# Side-chain swaps at an antibody interface with UPF0102 protein DEF06_01365

The site on UPF0102 protein DEF06_01365, from Eubacteriales, poses a mixed chemical problem. A helix displays nonpolar side chains among glutamines and arginines, while a nearby strand and loop present a tryptophan and more arginines. A binder must cover the greasy surfaces while accommodating the polar and charged groups between them.

Target sequence: MTADGRFETGRRGEAAASERYLRDGYEILERNWRWRRTGEIDLVAYHRARGILVICEVKTRRAEPLARPCEAVNFKKRRRLRTLAQIYLLQSGFQNTADVRFDVAEAILEDDGEITLHLIEDAF

Starting antibody Fv: VH: EVQLVESGGGLIQPGGSLRLSCAASGFTISAVLMSWVRQAPGKGLEWVSVINIAGDTYYADSVKGRFTISRDNSKNTLYLQMSSLRAEDTAVYYCARMDSENPDYWGQGTMVTVSS VL: DIQMTQSPFTLSASVGDRVTITCRASQSIDGALNWYQQKPGKAPKLLIYAADNLESGVPSRFSGSESGTDFTLTISSLQPEDFATYYCQQIYNYSFTFGQGTKVEIK

The predicted pose of the binder on its target:
């Protein structure tokens, strides 16, 4: 309900995003993947049949009447995610075998406590 | 404690073959990206070869077809098999790792001299 | 292959000087660049990873920055132990290209 409540809400958002990718035929390769102190990738998902590797930023927030969440990933964060993604590709061996896509998953906590997920594919 | 110890260097004639070894301790070599880097006397650093976690191998154009990187996970050891050696392959050869949670780590190097 | 053009090749400086070394990539590398220090007879030592992150145990007088395809290593106040050769390296793809090196010499 405090910092712990926000932490639990964030984990619910990531779980909702993961479930969406699984339903869409992706496998989840990484959750909260880190490299040194450069930051973190919230999810890495892979669609084997299509050869698409997804780097997904998960944003969890409360419902708002005027909300438009695409703008939540600023230039510096996008830059850092691209750096992390490239390092992940080199270490994991996906460099030459997958097309990379950057998604934003918006997990909206509704007033009734349910999570509504909006997936923005190829967001940047 | 992380250690990388290269060995197998020496003097060889042009056209000859040599196998370098890099014995690793303190980490599992199959869990990280491992590479060979060389430095000719008085010259800069040159990337030679890499093996990734999946076991895929990549080579600099200057050594492609002549050198083979491999690892033996049971011995936690990285290898560089060098053949058709040329004078321009004369260098100190380093093994190095890059890991998602650990710093870059380099061995001390082993000297390969290719001379008639 | 991605070319890394490093400058200057040689730099003469005094203790206390601010030293700047530049590396330019032939294409965008998304900040995937390391800086190394090498002393004679020793293996290279990582200083900066991913353009601007200081490696553990490296003094805070070292810093890295980027602007587009230009990358800069700065030593804010040169110390006697900083006389060495410095290399940049792209870690963007499997060519892992190094710059030519910059030797920092005592003036």
């Amino acid at each position: 309900m405090t910092a712990d409540g926000r932490f639990e809400t964030g984990r619910r958002g990531e779980a909702a995003a993961s479930e969406r990718y699984l339903r869409d035929g992706y496998e989840i390769l990484e959750r909260n993947w880190r490299w040194r102190r450069t930051g973190e990738i919230d999810l890495v998902a892979y669609h084997r049949a299509r050869g698409i590797l997804v780097i997904c930023e998960v944003k969890t927030r409360r419902a708002e009447p005027l909300a438009r969440p695409c703008e939540a990933v600023n230039f510096k964060k996008r830059r850092r995610l691209r750096t992390l993604a490239q390092i992940y590709l080199l270490q994991s061996g996906f460099q030459n075998t997958a097309d990379v896509r950057f998604d934003v998953a918006e997990a909206i906590l509704e007033d009734d406590g349910e999570i509504t997920l909006h997936l923005i594919e190829d967001a940047f | 404690e992380v250690q990388l110890v290269e060995s197998g260097g020496g003097l060889i004639q042009p056209g000859g073959s040599l196998r370098l070894s890099c014995a690793a301790s303190g980490f599992t070599i199959s869990a990280v990206l491992m590479s060979w880097v060389r430095q000719a006397p008085g010259k800069g650093l040159e990337w030679v070869s890499v093996i990734n976690i999946a076991g895929d191998t990549y080579y600099a154009d200057s050594v492609k077809g002549r050198f083979t990187i491999s690892r033996d996970n049971s011995k936690n050891t990285l290898y560089l098999q060098m053949s058709s050696l040329r004078a321009e392959d004369t260098a100190v050869y380093y093994c190095a790792r890059m890991d998602s949670e650990n710093p870059d780590y380099w061995g001390q190097g082993t000297m390969v001299t290719v001379s008639s | 292959d991605i070319q890394m053009t490093q400058s200057p090749f040689t730099l003469s400086a005094s203790v206390g000087d601010r030293v700047t070394i530049t590396c330019r990539a032939s294409q965008s590398i998304d900040g995937a660049l390391n800086w190394y220090q090498q002393k004679p007879g020793k293996a290279p030592k990582l200083l900066i990873y991913a353009a601007d992150n200081l490696e553990s145990g490296v003094p805070s007088r070292f810093s890295g920055s980027e602007s587009g395809t230009d990358f800069t290593l700065t030593i804010s106040s040169l110390q006697p132990e900083d006389f060495a050769t410095y290399y940049c390296q792209q870690i963007y793809n499997y060519s892992f290209t190094f710059g030519q090196g910059t030797k920092v010499e005592i003036k």

All structures and binding changes described here are computed predictions, not measurements. Each candidate makes one swap in the incumbent, the best design so far. Antibody residues are marked heavy or light, and all others belong to the target. Numbering runs sequentially along each chain rather than following an antibody convention.

## 1. Light I91G

Light I91G removes a CDR-L3 side chain that rests against target I87. The candidate is predicted to bind far worse, and the starting design remains the incumbent. No reliable bound arrangement emerges, so new contacts cannot be assigned. Glycine probably leaves a gap beside the target helix and may also loosen the loop.

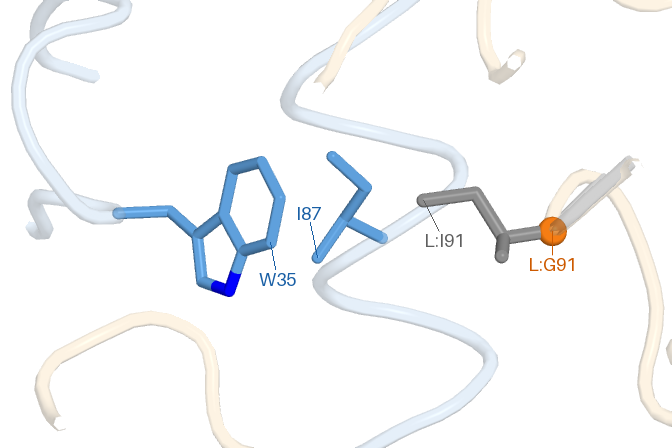
Light I91G is overlaid on the earlier design's pose, with the old side chain in gray, the new residue in orange and target W35 and I87 in blue. Only one of the repeated predictions is pictured each time, with dashes for its possible hydrogen bonds; a bond that most other predictions lack is treated as absent in the text.

## 2. Heavy N102G

In CDR-H3, heavy N102G replaces an asparagine whose backbone hydrogen-bonds to target R36. The swap is computed to be unfavorable and is dropped. The candidate's position on the target is uncertain. Because the original bond uses the main chain, the cost may come from glycine's flexibility, which could leave the loop less well organized.

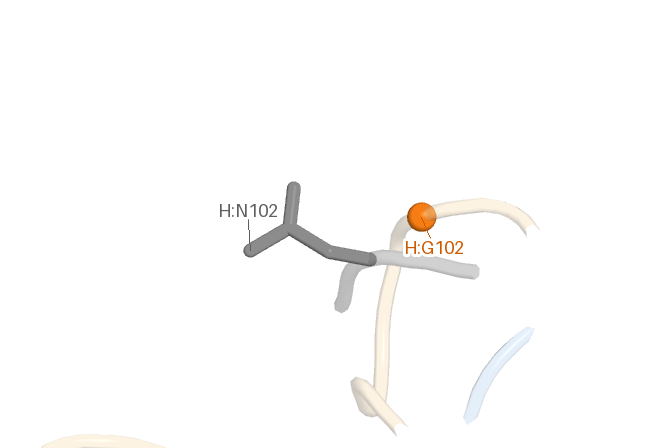
Heavy N102G is shown with no target residue near enough to draw.

## 3. Heavy D56L

Heavy D56L puts leucine in place of a CDR-H2 aspartate that only grazes target G93. Predicted binding is much worse, so the incumbent stands. The complex cannot be modelled with confidence, and so slight an original contact does not explain the loss. Aspartate may support the loop's shape or suit a position exposed to water.

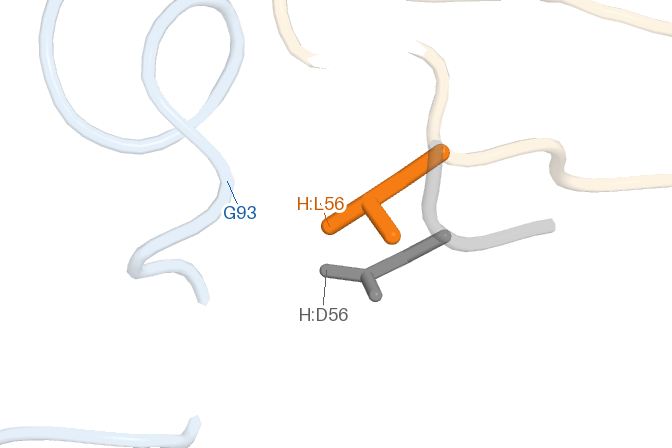
Heavy D56L appears beside target G93.

## 4. Light A32V

Light A32V enlarges a CDR-L1 alanine that just reaches target T83. This candidate is predicted to bind better and becomes the incumbent. Valine sits against target T83 and Q86, suggesting that its two extra methyl groups fill spare room along the helix. The gain comes even though heavy S100 loses contact with target W33, light Y49 leaves target T38, and the light L54 backbone gives up its hydrogen bond to target R37.

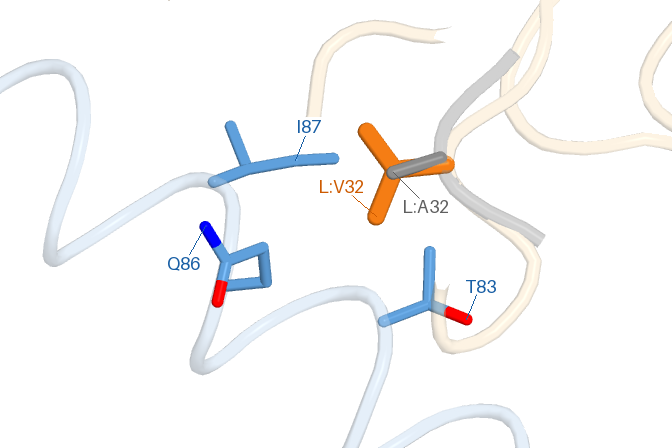
Light A32V is shown with target T83, Q86 and I87.

## 5. Light F96W

The CDR-L3 phenylalanine replaced in light F96W lies against target L90. The swap is computed to be roughly neutral and is not kept. Despite its size, tryptophan only skims L90, while the light L54 backbone regains its bond to target R37. The larger ring seems to be tolerated without adding useful packing.

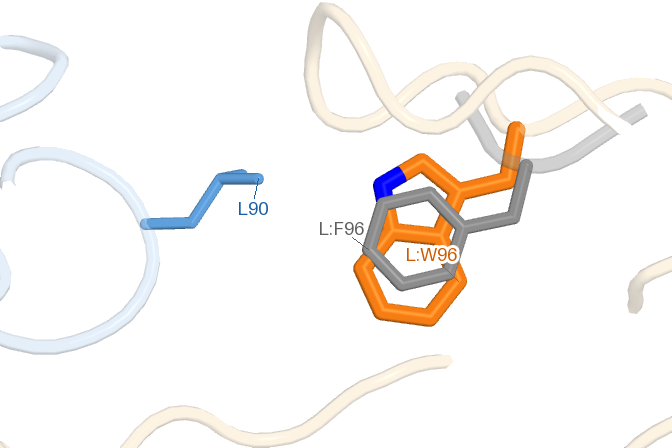
Light F96W appears next to target L90.

## 6. Light Y94L

Light Y94L replaces a CDR-L3 tyrosine that contacts target L90 and Q95 and hydrogen-bonds to the L90 backbone. The candidate is predicted to bind about as well as the incumbent, which stays. Leucine retains only the Q95 contact, but the backbones of heavy D99 and light L54 gain bonds to target R36 and R37, respectively. These may offset the losses, or the tyrosine's hydrogen bond may be worth little.

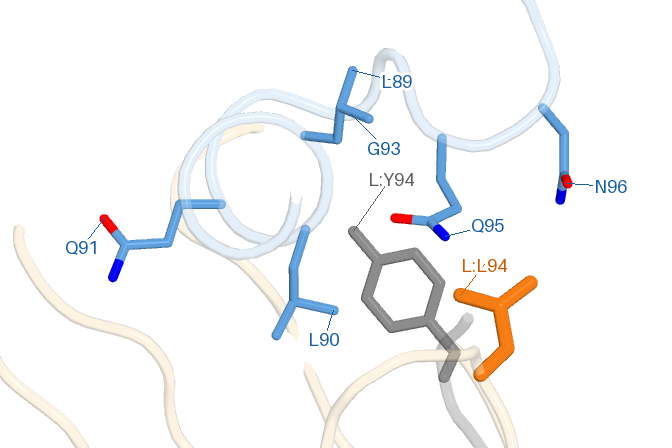
Light Y94L is shown among target L89, L90, Q91, G93, Q95 and N96.

## 7. Light E55K

Light E55K reverses the charge of a CDR-L2 glutamate that forms a salt bridge with target R36. Computed to be strongly unfavorable, the swap is discarded. There is no dependable model of the resulting complex. The likely cause is electrostatic, since lysine removes an attraction and brings a positive charge toward the arginine.

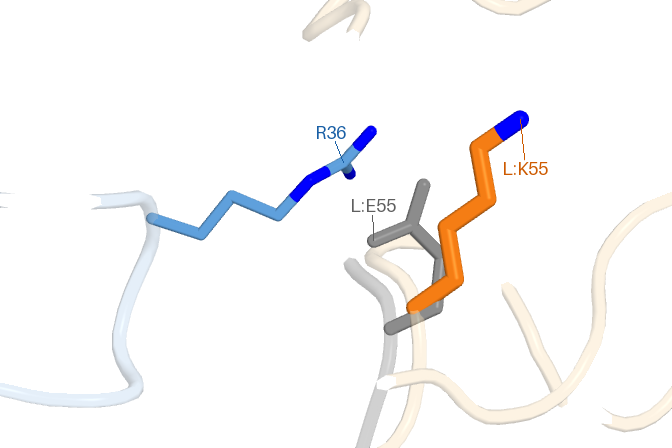
Light E55K is drawn with target R36.

## 8. Light G31M

Light G31M adds a long side chain where a CDR-L1 glycine brushes target R79 and T83. Predicted binding is essentially unchanged, and glycine stays. Methionine contacts target R79, R80 and T83 and bonds to T83 through its backbone. Light A50 also reaches target T38, and the light Y92 backbone bonds to target Q86. However, light D30 trades its R79 salt bridge and its backbone bond to T83 for a backbone bond to R79, so gains and losses plausibly cancel.

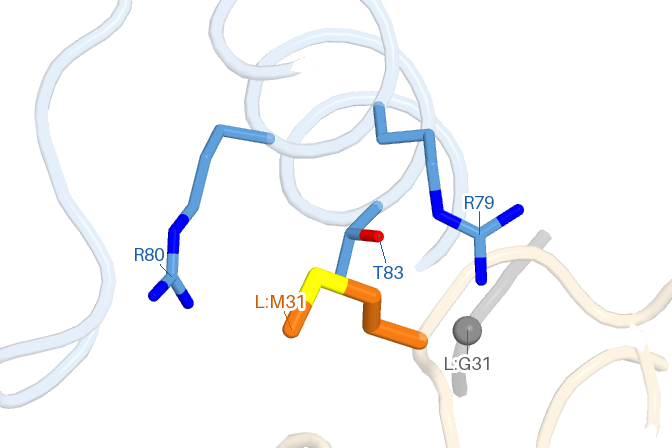
Light G31M appears with target R79, R80 and T83.

## 9. Heavy N102S

Heavy N102S shortens the CDR-H3 residue whose backbone bonds to target R36. The computed effect is neutral, leaving the incumbent in place. Serine preserves that bond, and light V32 picks up contact with target I87. Taken with the glycine result, this suggests that a small side chain is enough to keep the main chain suitably shaped.

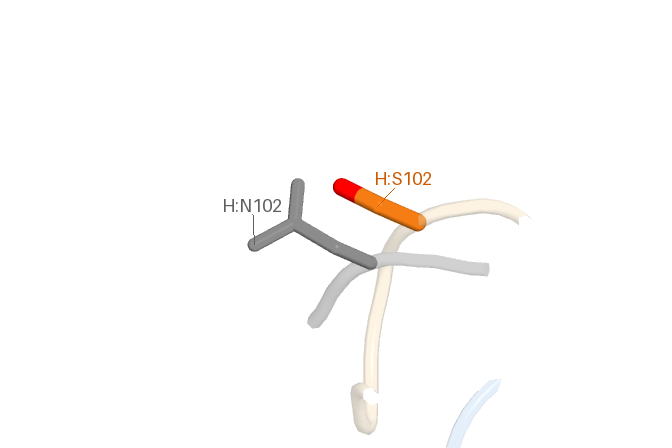
Heavy N102S is shown without target residues, as none lies close enough.

## 10. Light N93D

In CDR-L3, light N93D converts an amide that hydrogen-bonds to target Q95 into a carboxylate. The candidate is predicted to bind much as before and is not adopted. Aspartate loses the bond and makes only glancing contact with target L90 and Q95. Backbone bonds gained from light L54 to target R37 and from light Y92 to target Q86 may compensate.

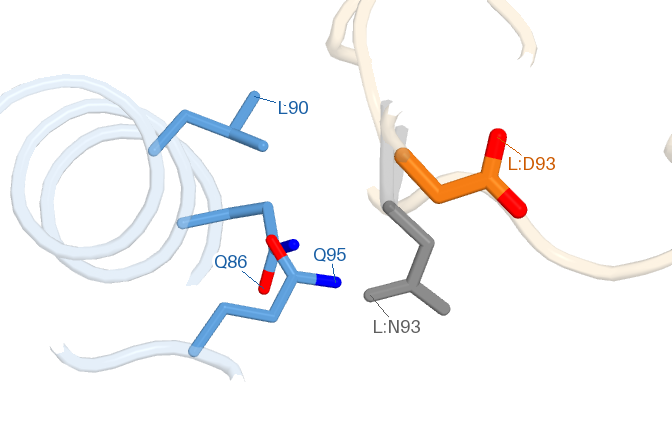
Light N93D is drawn alongside target Q86, L90 and Q95.

## 11. Light E55P

Light E55P substitutes proline for the glutamate paired with target R36. This candidate is predicted to bind worse, so glutamate is retained. Proline makes marginal contact with target R37, the salt bridge disappears, and heavy N102 loses its backbone bond to R36. The penalty is milder than with lysine, consistent with removing an attraction without adding repulsion, although proline's rigidity may also contribute.

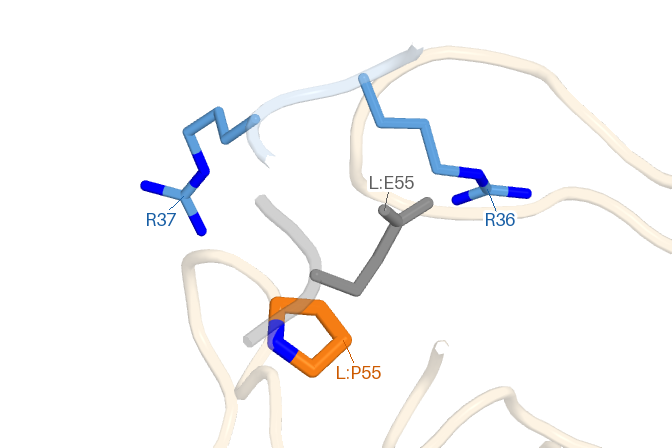
Light E55P is shown near target R36 and R37.

## 12. Light V32F

Light V32F introduces an aromatic ring where valine meets target T83 and Q86. The swap is computed to be highly unfavorable, and valine stays. The antibody can no longer be placed confidently on the target. Across alanine, valine and phenylalanine, the simplest reading is a limited space that valine fills and the ring overcrowds.

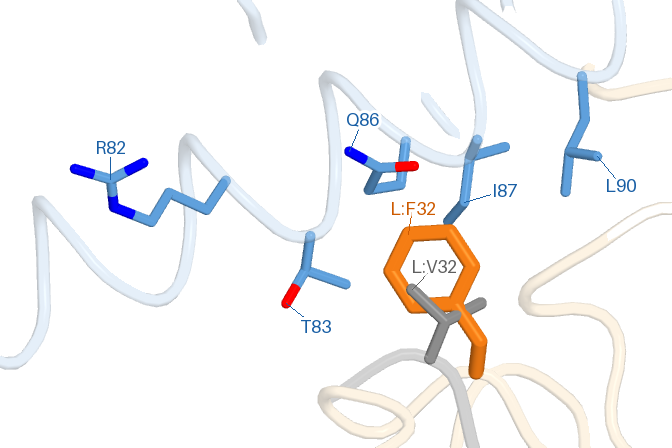
Light V32F appears with target R82, T83, Q86, I87 and L90.

## 13. Light Y94F

Light Y94F removes the hydroxyl from the tyrosine that bonds to the target L90 backbone and lies against L90 and Q95. The swap is computed to be favorable and joins light A32V in the incumbent. Phenylalanine keeps both packing contacts and adds target L89. Hydrogen bonds also appear from heavy N52 to the L90 backbone, heavy Y58 to Q95, and the heavy D99 backbone to target R36. Since leucine brings no gain, the advantage probably combines a broad nonpolar ring with heavy N52 taking over the hydroxyl's role.

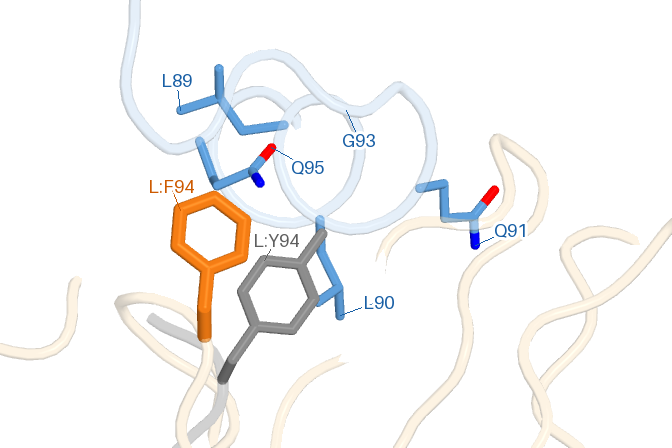
Light Y94F is shown among target L89, L90, Q91, G93 and Q95.

## 14. Heavy I53M

Heavy I53M exchanges a branched CDR-H2 side chain touching target Q91 for a more flexible one. Predicted binding scarcely moves, and isoleucine is kept. Methionine contacts the same glutamine and finds no new partner, suggesting that either nonpolar shape serves here.

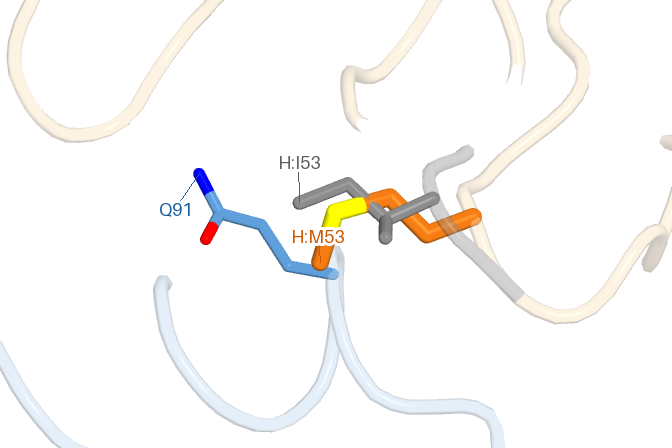
Heavy I53M is drawn beside target Q91.

## 15. Heavy S100N

Heavy S100N replaces a CDR-H3 serine that rests on target W35 and shares a main-chain hydrogen bond with target R36. The candidate is predicted to bind better and takes over as incumbent. Asparagine preserves both interactions and adds hydrogen bonds to target W35 and Q91, although heavy Y58 loses its contacts with target Q95. The longer amide likely helps by bridging the target's strand and helix.

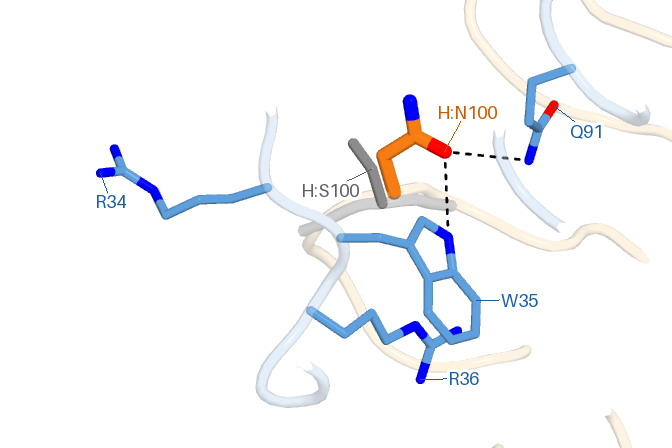
Heavy S100N appears with target R34, W35, R36 and Q91.

## 16. Light Y49G

Light Y49G removes a framework tyrosine that lies against target W35 and R36 and hydrogen-bonds to the target R37 backbone. Binding is predicted to be far worse, and the incumbent holds. Glycine makes no consistent contact, heavy N100 loses its bonds to W35 and Q91, and heavy D56 parts from target Q95.

Heavy N100 instead bonds to the target R34 backbone, light A50 meets target T38, and light D52 forms a salt bridge with target R80, but these do not make up the difference. The tyrosine appears both to grip the target and to keep neighboring contacts aligned.

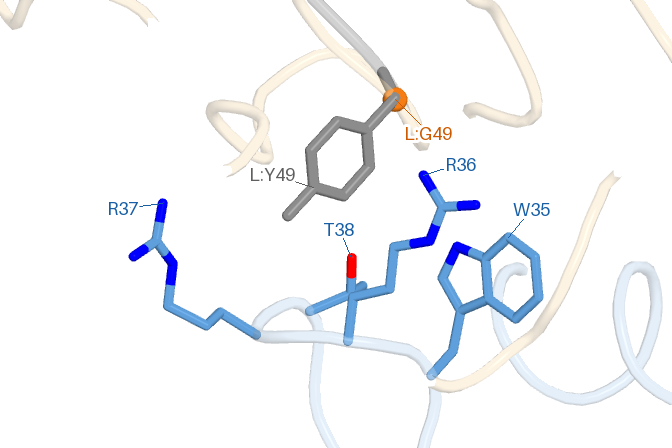
Light Y49G is shown with target W35, R36, R37 and T38.

## 17. Heavy N100R

Heavy N100R replaces the asparagine that lies on target W35, hydrogen-bonds to W35 and Q91, and pairs with the R36 backbone. The swap is computed to be about neutral, so asparagine remains. Arginine keeps the main-chain bond and stretches along target W33, R34 and W35, while light E66 loses its packing against target R79. Broader surface contact may compensate for the missing amide bonds.

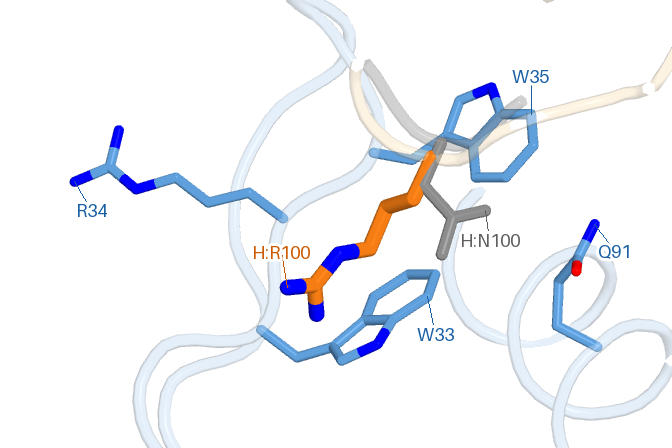
Heavy N100R is drawn with target W33, R34, W35 and Q91.

## The final design and what the target favors

The best design overall carries light A32V, light Y94F and heavy S100N. It is predicted to bind far better than the starting antibody, with moderate confidence in the modelled interface.

Final sequence: VH: EVQLVESGGGLIQPGGSLRLSCAASGFTISAVLMSWVRQAPGKGLEWVSVINIAGDTYYADSVKGRFTISRDNSKNTLYLQMSSLRAEDTAVYYCARMDNENPDYWGQGTMVTVSS VL: DIQMTQSPFTLSASVGDRVTITCRASQSIDGVLNWYQQKPGKAPKLLIYAADNLESGVPSRFSGSESGTDFTLTISSLQPEDFATYYCQQIYNFSFTFGQGTKVEIK

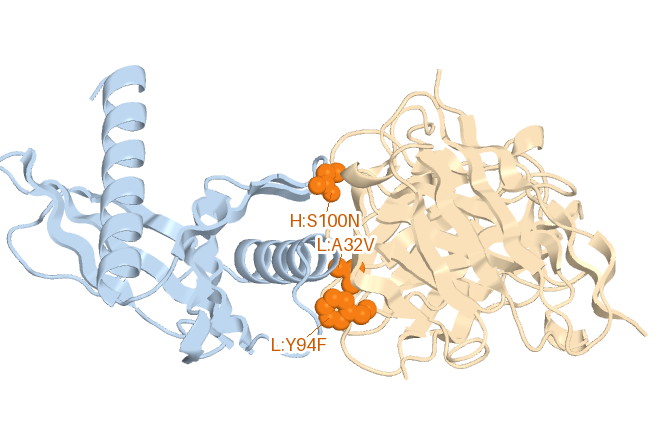
The whole final complex shows the target in pale blue and the antibody in pale orange, with the side chains from light A32V, light Y94F and heavy S100N as orange spheres.

Along the target helix, the predictions favor nonpolar side chains of well-matched size. Compact light V32 fits against target T83 and I87, while aromatic light F94 covers target L89, L90 and nearby Q95. Heavy L33 and light F96 also surround L90, heavy N52 bonds to its backbone, and heavy I53 meets target Q91.

Around target W35 to R37, they favor tyrosine at light 49, packing from heavy M98, and backbone hydrogen bonds from heavy D99, N100 and N102. An amide at heavy 100 links target W35 to Q91, though arginine does about as well with a wider contact. Acidic side chains suit the target's arginines, with light E55 pairing with R36 and light D30 and E66 with R79.

The predictions disfavor glycine at light 49, light 91 and heavy 102, a bulky ring at light 32, leucine at heavy 56, and removing or especially reversing the charge at light 55. Added contacts alone, as with methionine at light 31, do not ensure better predicted binding, so each is best weighed against what it displaces.